# Shaping a minibinder against a Paenibacillus DUF1934 protein

Target, a DUF1934 domain-containing protein from Paenibacillus: MHTGGAVPVRIVLESSQEGAAPSMTRHTGLLYNKPKSIFIRYDEQEQQGGESAAVGTTIRWDGQELKLIRRGAVESEQSFVAGRRTGGIYRSALAEFRLETETTYLTVVTPQEALLPIAMEWHYQLWLSGEHAGQFQIRLTLQEE

Starting binder, 69 residues: DIEEIIELLAEFNGGEPPPKIIDVVRRLAKNGYSPTKILKIIVAIQKNFRGKDTSALEKVLEERLRRSQ

A model of the two together, with the target as the first chain:
Amino acid sequence: MHTGGAVPVRIVLESSQEGAAPSMTRHTGLLYNKPKSIFIRYDEQEQQGGESAAVGTTIRWDGQELKLIRRGAVESEQSFVAGRRTGGIYRSALAEFRLETETTYLTVVTPQEALLPIAMEWHYQLWLSGEHAGQFQIRLTLQEE
Amino acid sequence: DIEEIIELLAEFNGGEPPPKIIDVVRRLAKNGYSPTKILKIIVAIQKNFRGKDTSALEKVLEERLRRSQ
């Protein structure tokens, strides 16, 4: 068997704001296992005025920091480090904000004998240009395609 | 008027909006944010951080931005 360094994965992303029902999205993407980090890449289509627009999402986990980058119809950057407040950006055709994120919980669970499955969970408080926007919980699971 | 934003959110949500989102709207209004700025913030929350389809809300926001020119 010949592997080219990227592993196809199924991604389940659950997100919730405190006091609201969780939403769930599913994606397919690629996992890159590097010496010091894991990279996850997936693309999605966003609805914008009745048209689809592409957004590419990259997640990096280096054992301490989870970095989330989105590019395309939405451009955003967030860093999550347990117990710390970090800065980021959000930009779309309709709005632009500075982000501040305070991460209150962050775990990444990997199996002992295999690369997959992987479970990531983080909780954070969010500010958009200084205004508190809520508390969020994200759970992301990766499984072999 | 924040009442219009709350009504829009109720229509978008197909019922009463989540209490936490209403709290955000009311707090922003109390802090002096315009209805257009409040709507920008709510759309970002719903779309990017809750993963909701905000196409209908975005159309309303686009129209409000055009009128403010």

The site lies mostly on the target's strands. Binder helix 3 meets a largely hydrophobic surface that includes target Y90, F97, L126 and F136. Helix 2 reaches target E18, E131 and H132, while helix 4 lies near the target loop carrying L94. All structures and changes in binding described here are predictions, not measurements.

Mutations always refer to the binder, and each variant is made from and compared with the running best.

## Helices 2 and 3

Q: Binder K20 rests on target E18, while R50 touches target Q17 and makes a backbone hydrogen bond to S23. What does K20S/R50M do?

A: The variant ranks lower. S20 hydrogen-bonds to the backbone of target E18, and M50 adds contact with target S16 and F136, but binder Y33 loses its hydrogen bond to target E131. Neither mutation can be blamed individually.

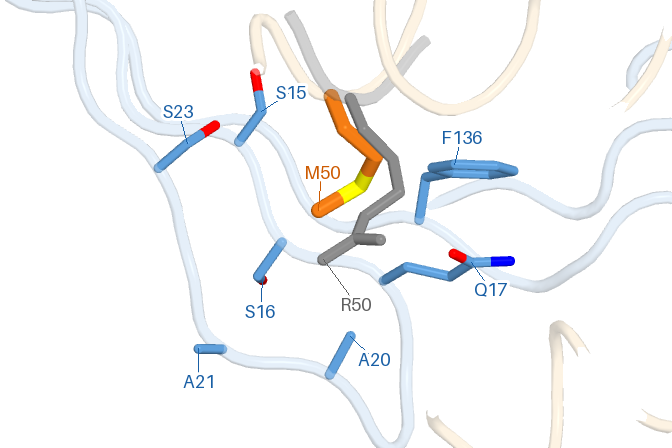
R50M near target S16, Q17, S23 and F136, with the old side chain gray, the new one orange and target residues blue. Each close-up shows one of several predicted models, with close polar atoms joined by dashes; the description keeps to bonds found in a majority of the models.

Q: Binder A44, in helix 3, sits against target Y90 and F97. How does A44V fare?

A: It is predicted to stabilize the complex and becomes the running best. Valine keeps both aromatic partners and also reaches target L94, probably filling hydrophobic space that alanine leaves open. Binder N48 now hydrogen-bonds to target E46 and Y90.

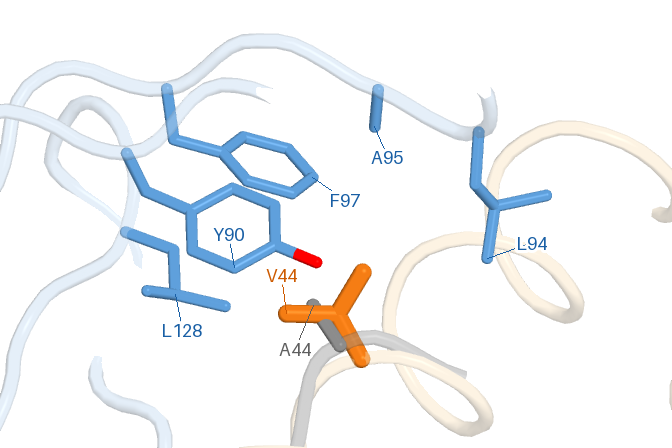
A44V with target Y90, L94 and F97.

Q: Binder L28, in helix 2, leans on target E131. What follows from L28K?

A: The variant is predicted to bind more weakly. Lysine touches E131 but forms no salt bridge, and binder N31 loses its hydrogen bond to that glutamate. Leucine may support the neighbouring contacts better.

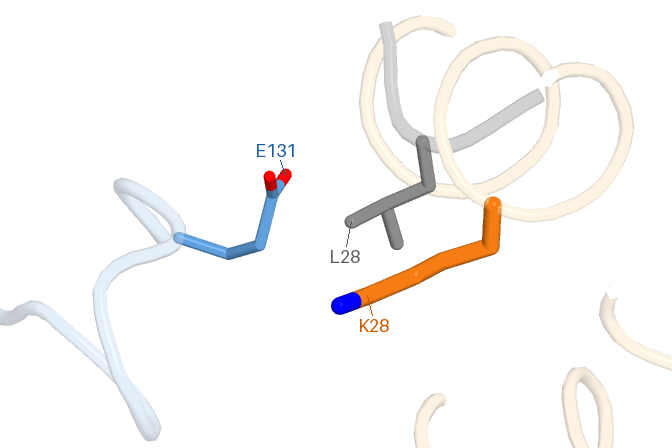
L28K beside target E131.

Q: Binder R50 ends helix 3, against target Q17 and S23. What about R50K?

A: It ranks far lower. Lysine keeps these contacts and adds a hydrogen bond to Q17, but binder P18 and K20 come away from target A20 and E18. That loosening may contribute, though it hardly explains so large a drop.

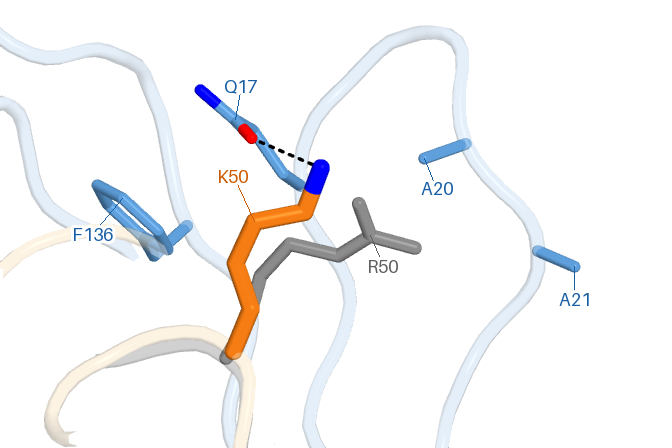
R50K near target Q17, A20, A21 and F136.

Q: Binder K37, in helix 3, has no lasting contact with the target. Does K37R matter?

A: The ranking is essentially unchanged, and the running best stays. Arginine finds no steady partner either.

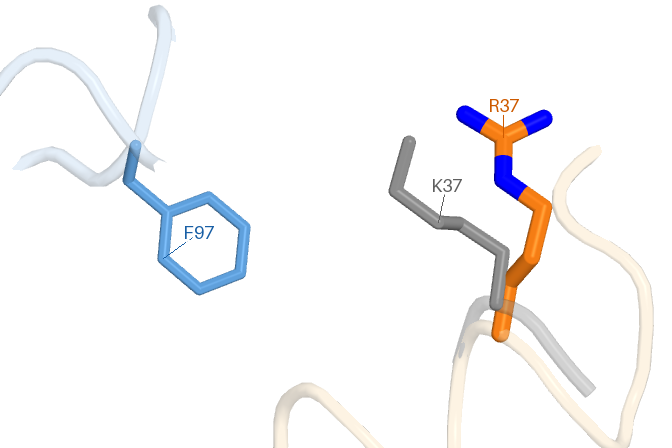
K37R with target F97.

## Helix 3 and its surroundings

Q: Binder V43 touches target L94. What is the effect of V43I?

A: The variant is predicted to bind more tightly and takes over as the running best, carrying A44V with it. Isoleucine has the same partner, and its extra carbon plausibly covers that leucine more fully.

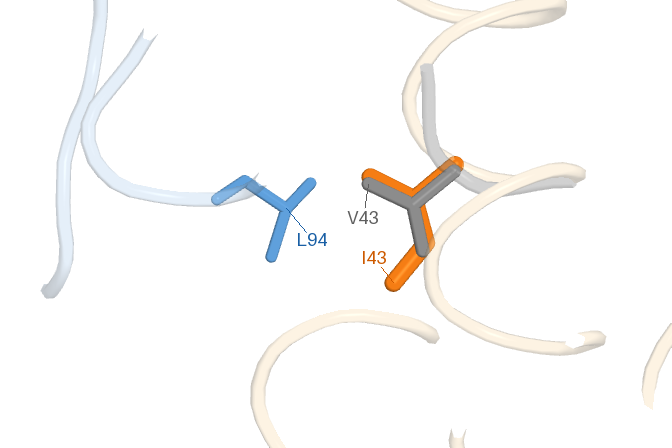
V43I against target L94.

Q: Binder L8, in helix 1, makes no steady target contact, and R50 still meets target Q17 and S23. How does L8V/R50M compare?

A: It ranks higher, and both mutations join the running best. V8 stays off the interface. M50 keeps the backbone bond to S23 and lies across target S15, S16, Q17 and F136, while binder K52 gains contact with S23.

A flexible, nonpolar chain may suit the surface beside F136. However, R50M is never tested alone and also appears in the lower-ranked K20S/R50M, so the gain belongs to this pair in this background.

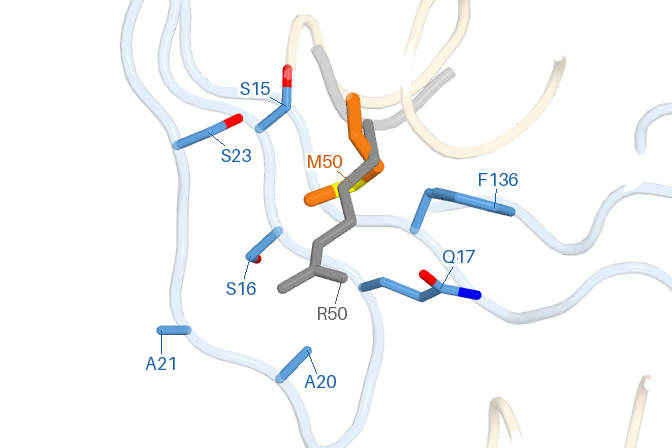
R50M with target S15, S16, Q17, S23 and F136.

Q: Binder N48 hydrogen-bonds to target E46 and Y90, and through a backbone bond to R70. L65, in helix 4, has no stable target partner. What happens with N48Y/L65K?

A: The pair is predicted to destabilize the complex. Y48 reaches target V74 and hydrogen-bonds to target Q48, but the bonds to E46 and Y90 disappear, as does the salt bridge from binder K47 to target E46. K65 finds no partner. The disrupted polar network is a plausible cause, though the two mutations are not separated here.

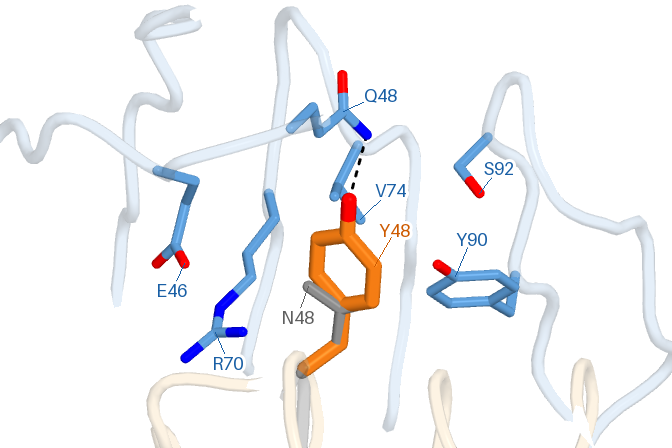
N48Y among target E46, Q48, R70, V74 and Y90.

Q: Binder I41, in helix 3, lies against target F97. Where does I41F land?

A: It ranks about level, and the running best keeps isoleucine. The ring also reaches target L128, E131 and A133, while binder F49 loses touch with target Y90. The gains and the loss may cancel.

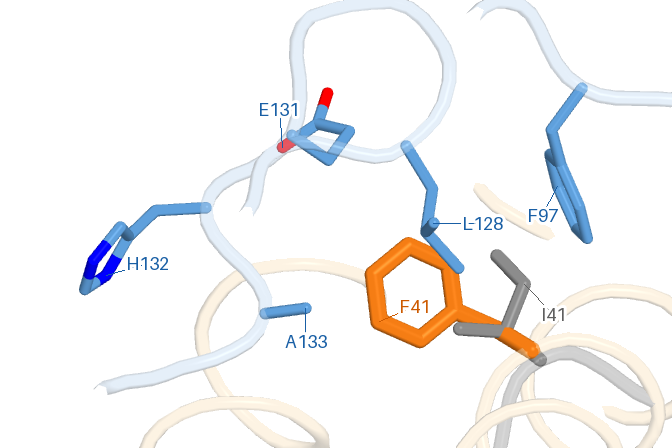
I41F with target F97, L128, E131 and A133.

Q: Binder G51, in the loop after helix 3, grazes target S23 and T25, and L61, in helix 4, just brushes target L94. What does G51Y/L61M do?

A: The variant ranks lower. Y51 settles on target L13 and S15, and M61 has no steady contact. Binder M50 trades its packing against S15 for a backbone hydrogen bond, and K52 leaves target S23. Tyrosine may rearrange the loop, but L61M could also contribute.

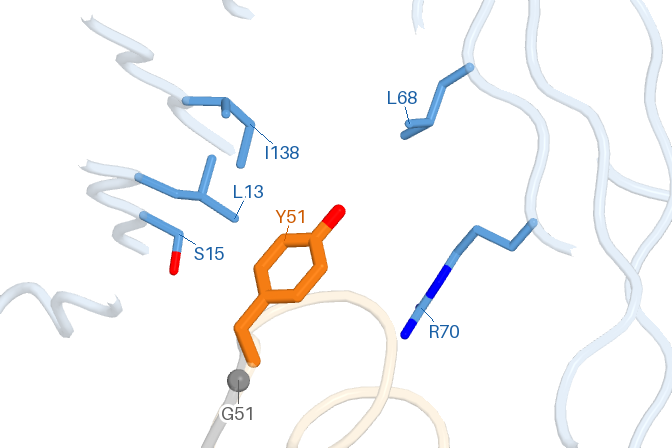
G51Y near target L13 and S15.

Q: Binder N48 has polar links to target E46, R70 and Y90. How does N48Y fare alone?

A: Weaker binding is predicted. Tyrosine contacts target R70, V74, S76 and Y90 and hydrogen-bonds to S76, but gives up all of asparagine's hydrogen bonds. Binder Q46 also loses its bond to target Q17. Added bulk apparently cannot replace well-placed polar groups.

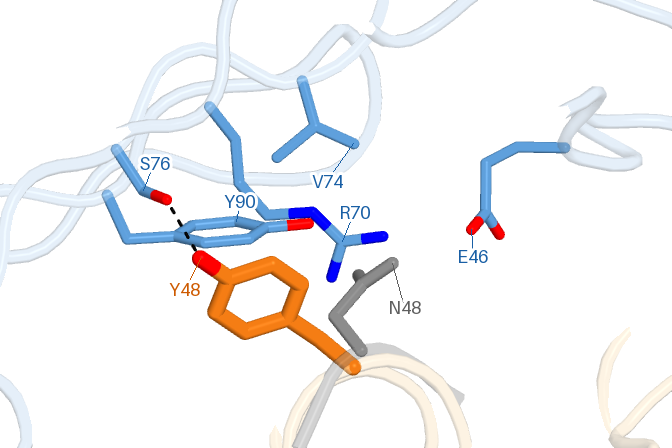
N48Y with target E46, R70, V74, S76 and Y90.

## Helices 1, 4 and 2

Q: Binder I2, at the start of helix 1, has no steady target contact. What comes of I2V?

A: The variant ranks about the same and is not carried forward. Valine likewise stays clear of the target.

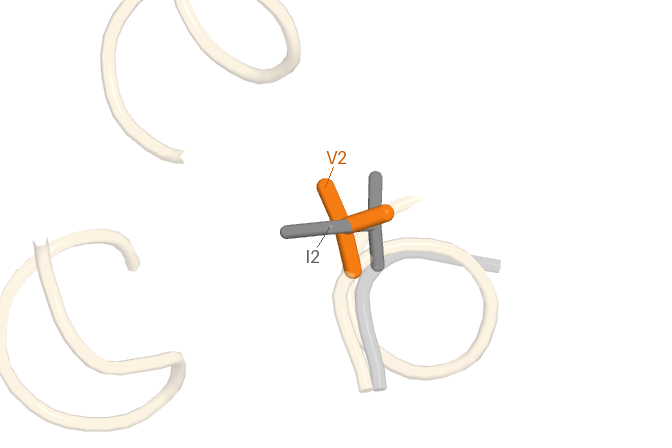
I2V, with no target residue close enough to draw.

Q: Binder E58, in helix 4, only skims target Q47 and G49. What about E58T?

A: It is predicted to destabilize the complex. Threonine makes no lasting contact, and the hydrogen bonds from binder Q46 to target Q17 and from binder N48 to target E46 vanish. The effect seems indirect, perhaps because threonine suits a helix less well than glutamate.

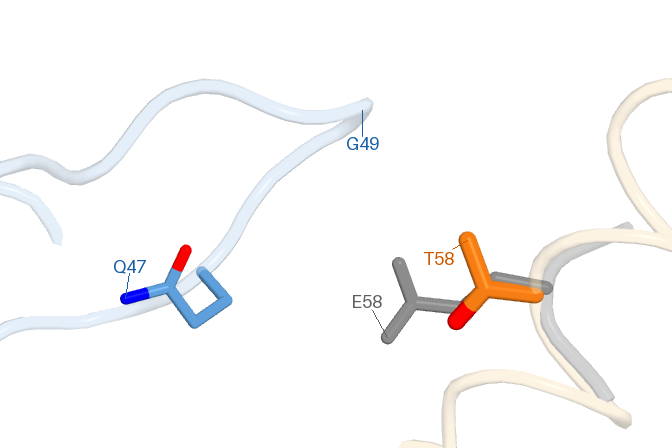
E58T near target Q47 and G49.

Q: Binder L28 rests on target E131. How does L28M compare?

A: It ranks lower. Methionine hardly reaches E131, and binder Y33 loses its hydrogen bond there. As with lysine, a flexible, unbranched chain seems to support this edge less well than leucine.

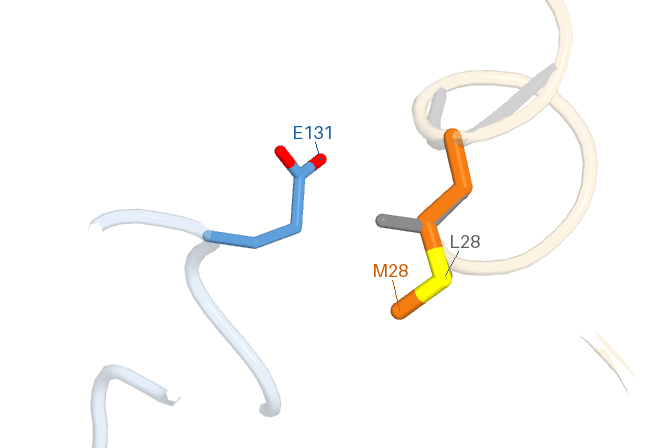
L28M beside target E131.

## The surface around target Y90

Q: Binder F49, in helix 3, nestles against target Y90, L99 and L126. What does F49Y change?

A: The variant is predicted to bind more weakly. Tyrosine keeps Y90 and L126 but loses L99, and neighbouring binder contacts with target S15, Q17 and S23 fall away. Its hydroxyl gains no hydrogen bond to the target and probably fits this nonpolar pocket poorly.

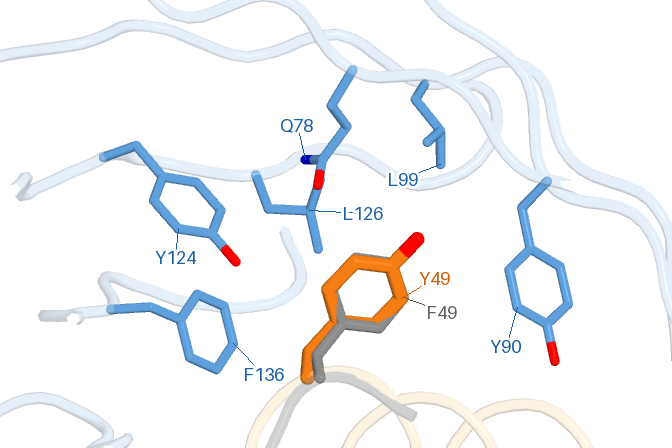
F49Y among target Y90, L99, L126 and F136.

Q: Binder N48 hydrogen-bonds to target E46, R70 and Y90. What is the result of N48M?

A: It ranks far lower. Methionine touches target R70, V74 and Y90 but makes none of those bonds, and binder F49 loses contact with Y90. Together with N48Y, this suggests that the position needs a compact polar side chain.

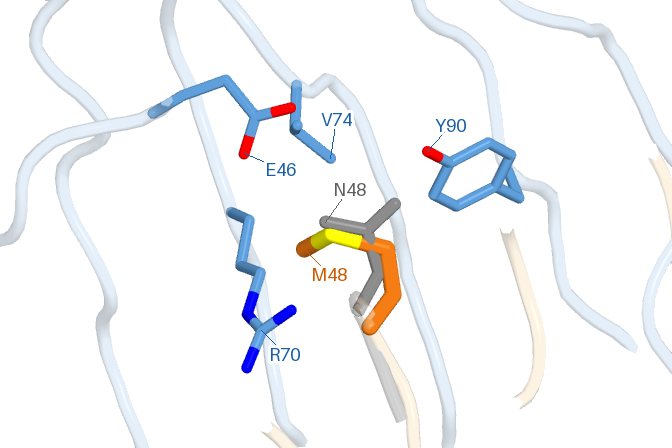
N48M with target E46, R70, V74 and Y90.

## The whole interface

The overall best is L8V/V43I/A44V/R50M. It ranks far higher than the starting binder, and its interface is predicted with confidence.

Final sequence: DIEEIIEVLAEFNGGEPPPKIIDVVRRLAKNGYSPTKILKIIIVIQKNFMGKDTSALEKVLEERLRRSQ

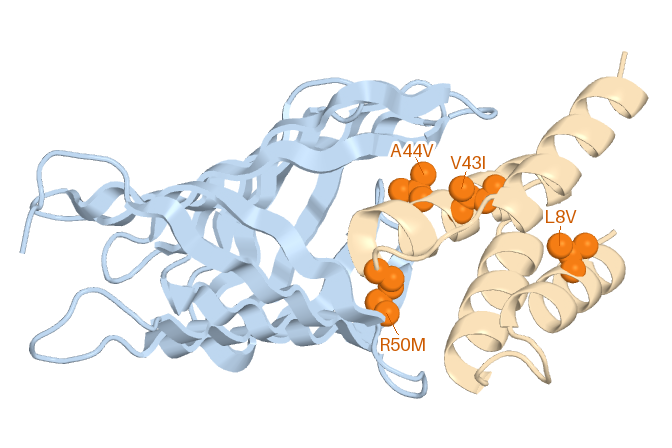
The final complex, with the target pale blue, the binder pale orange and the side chains that differ from the start as orange spheres.

The predictions favor an interface carried by binder helix 3, with branched hydrophobic side chains, I43 and V44, against target L94 and the adjoining Y90 and F97. Binder F49 suits the pocket at target L99 and L126, and either isoleucine or phenylalanine serves at position 41. Methionine at 50, beside target F136, is supported only in combination with L8V.

Polar contacts complete the favored arrangement. Binder N48 bonds to target E46 and Y90, K47 pairs with target E46, and Q46 reaches target Q17. On the helix 2 side, binder L28 sits against target E131 while N31 and Y33 hydrogen-bond to it.

The predictions argue against tyrosine or methionine at binder position 48, tyrosine at 49, lysine at 50, lysine or methionine at 28, and threonine at 58. Conservative swaps at 2 and 37 make little difference, and touching more of the target does not by itself earn a higher rank.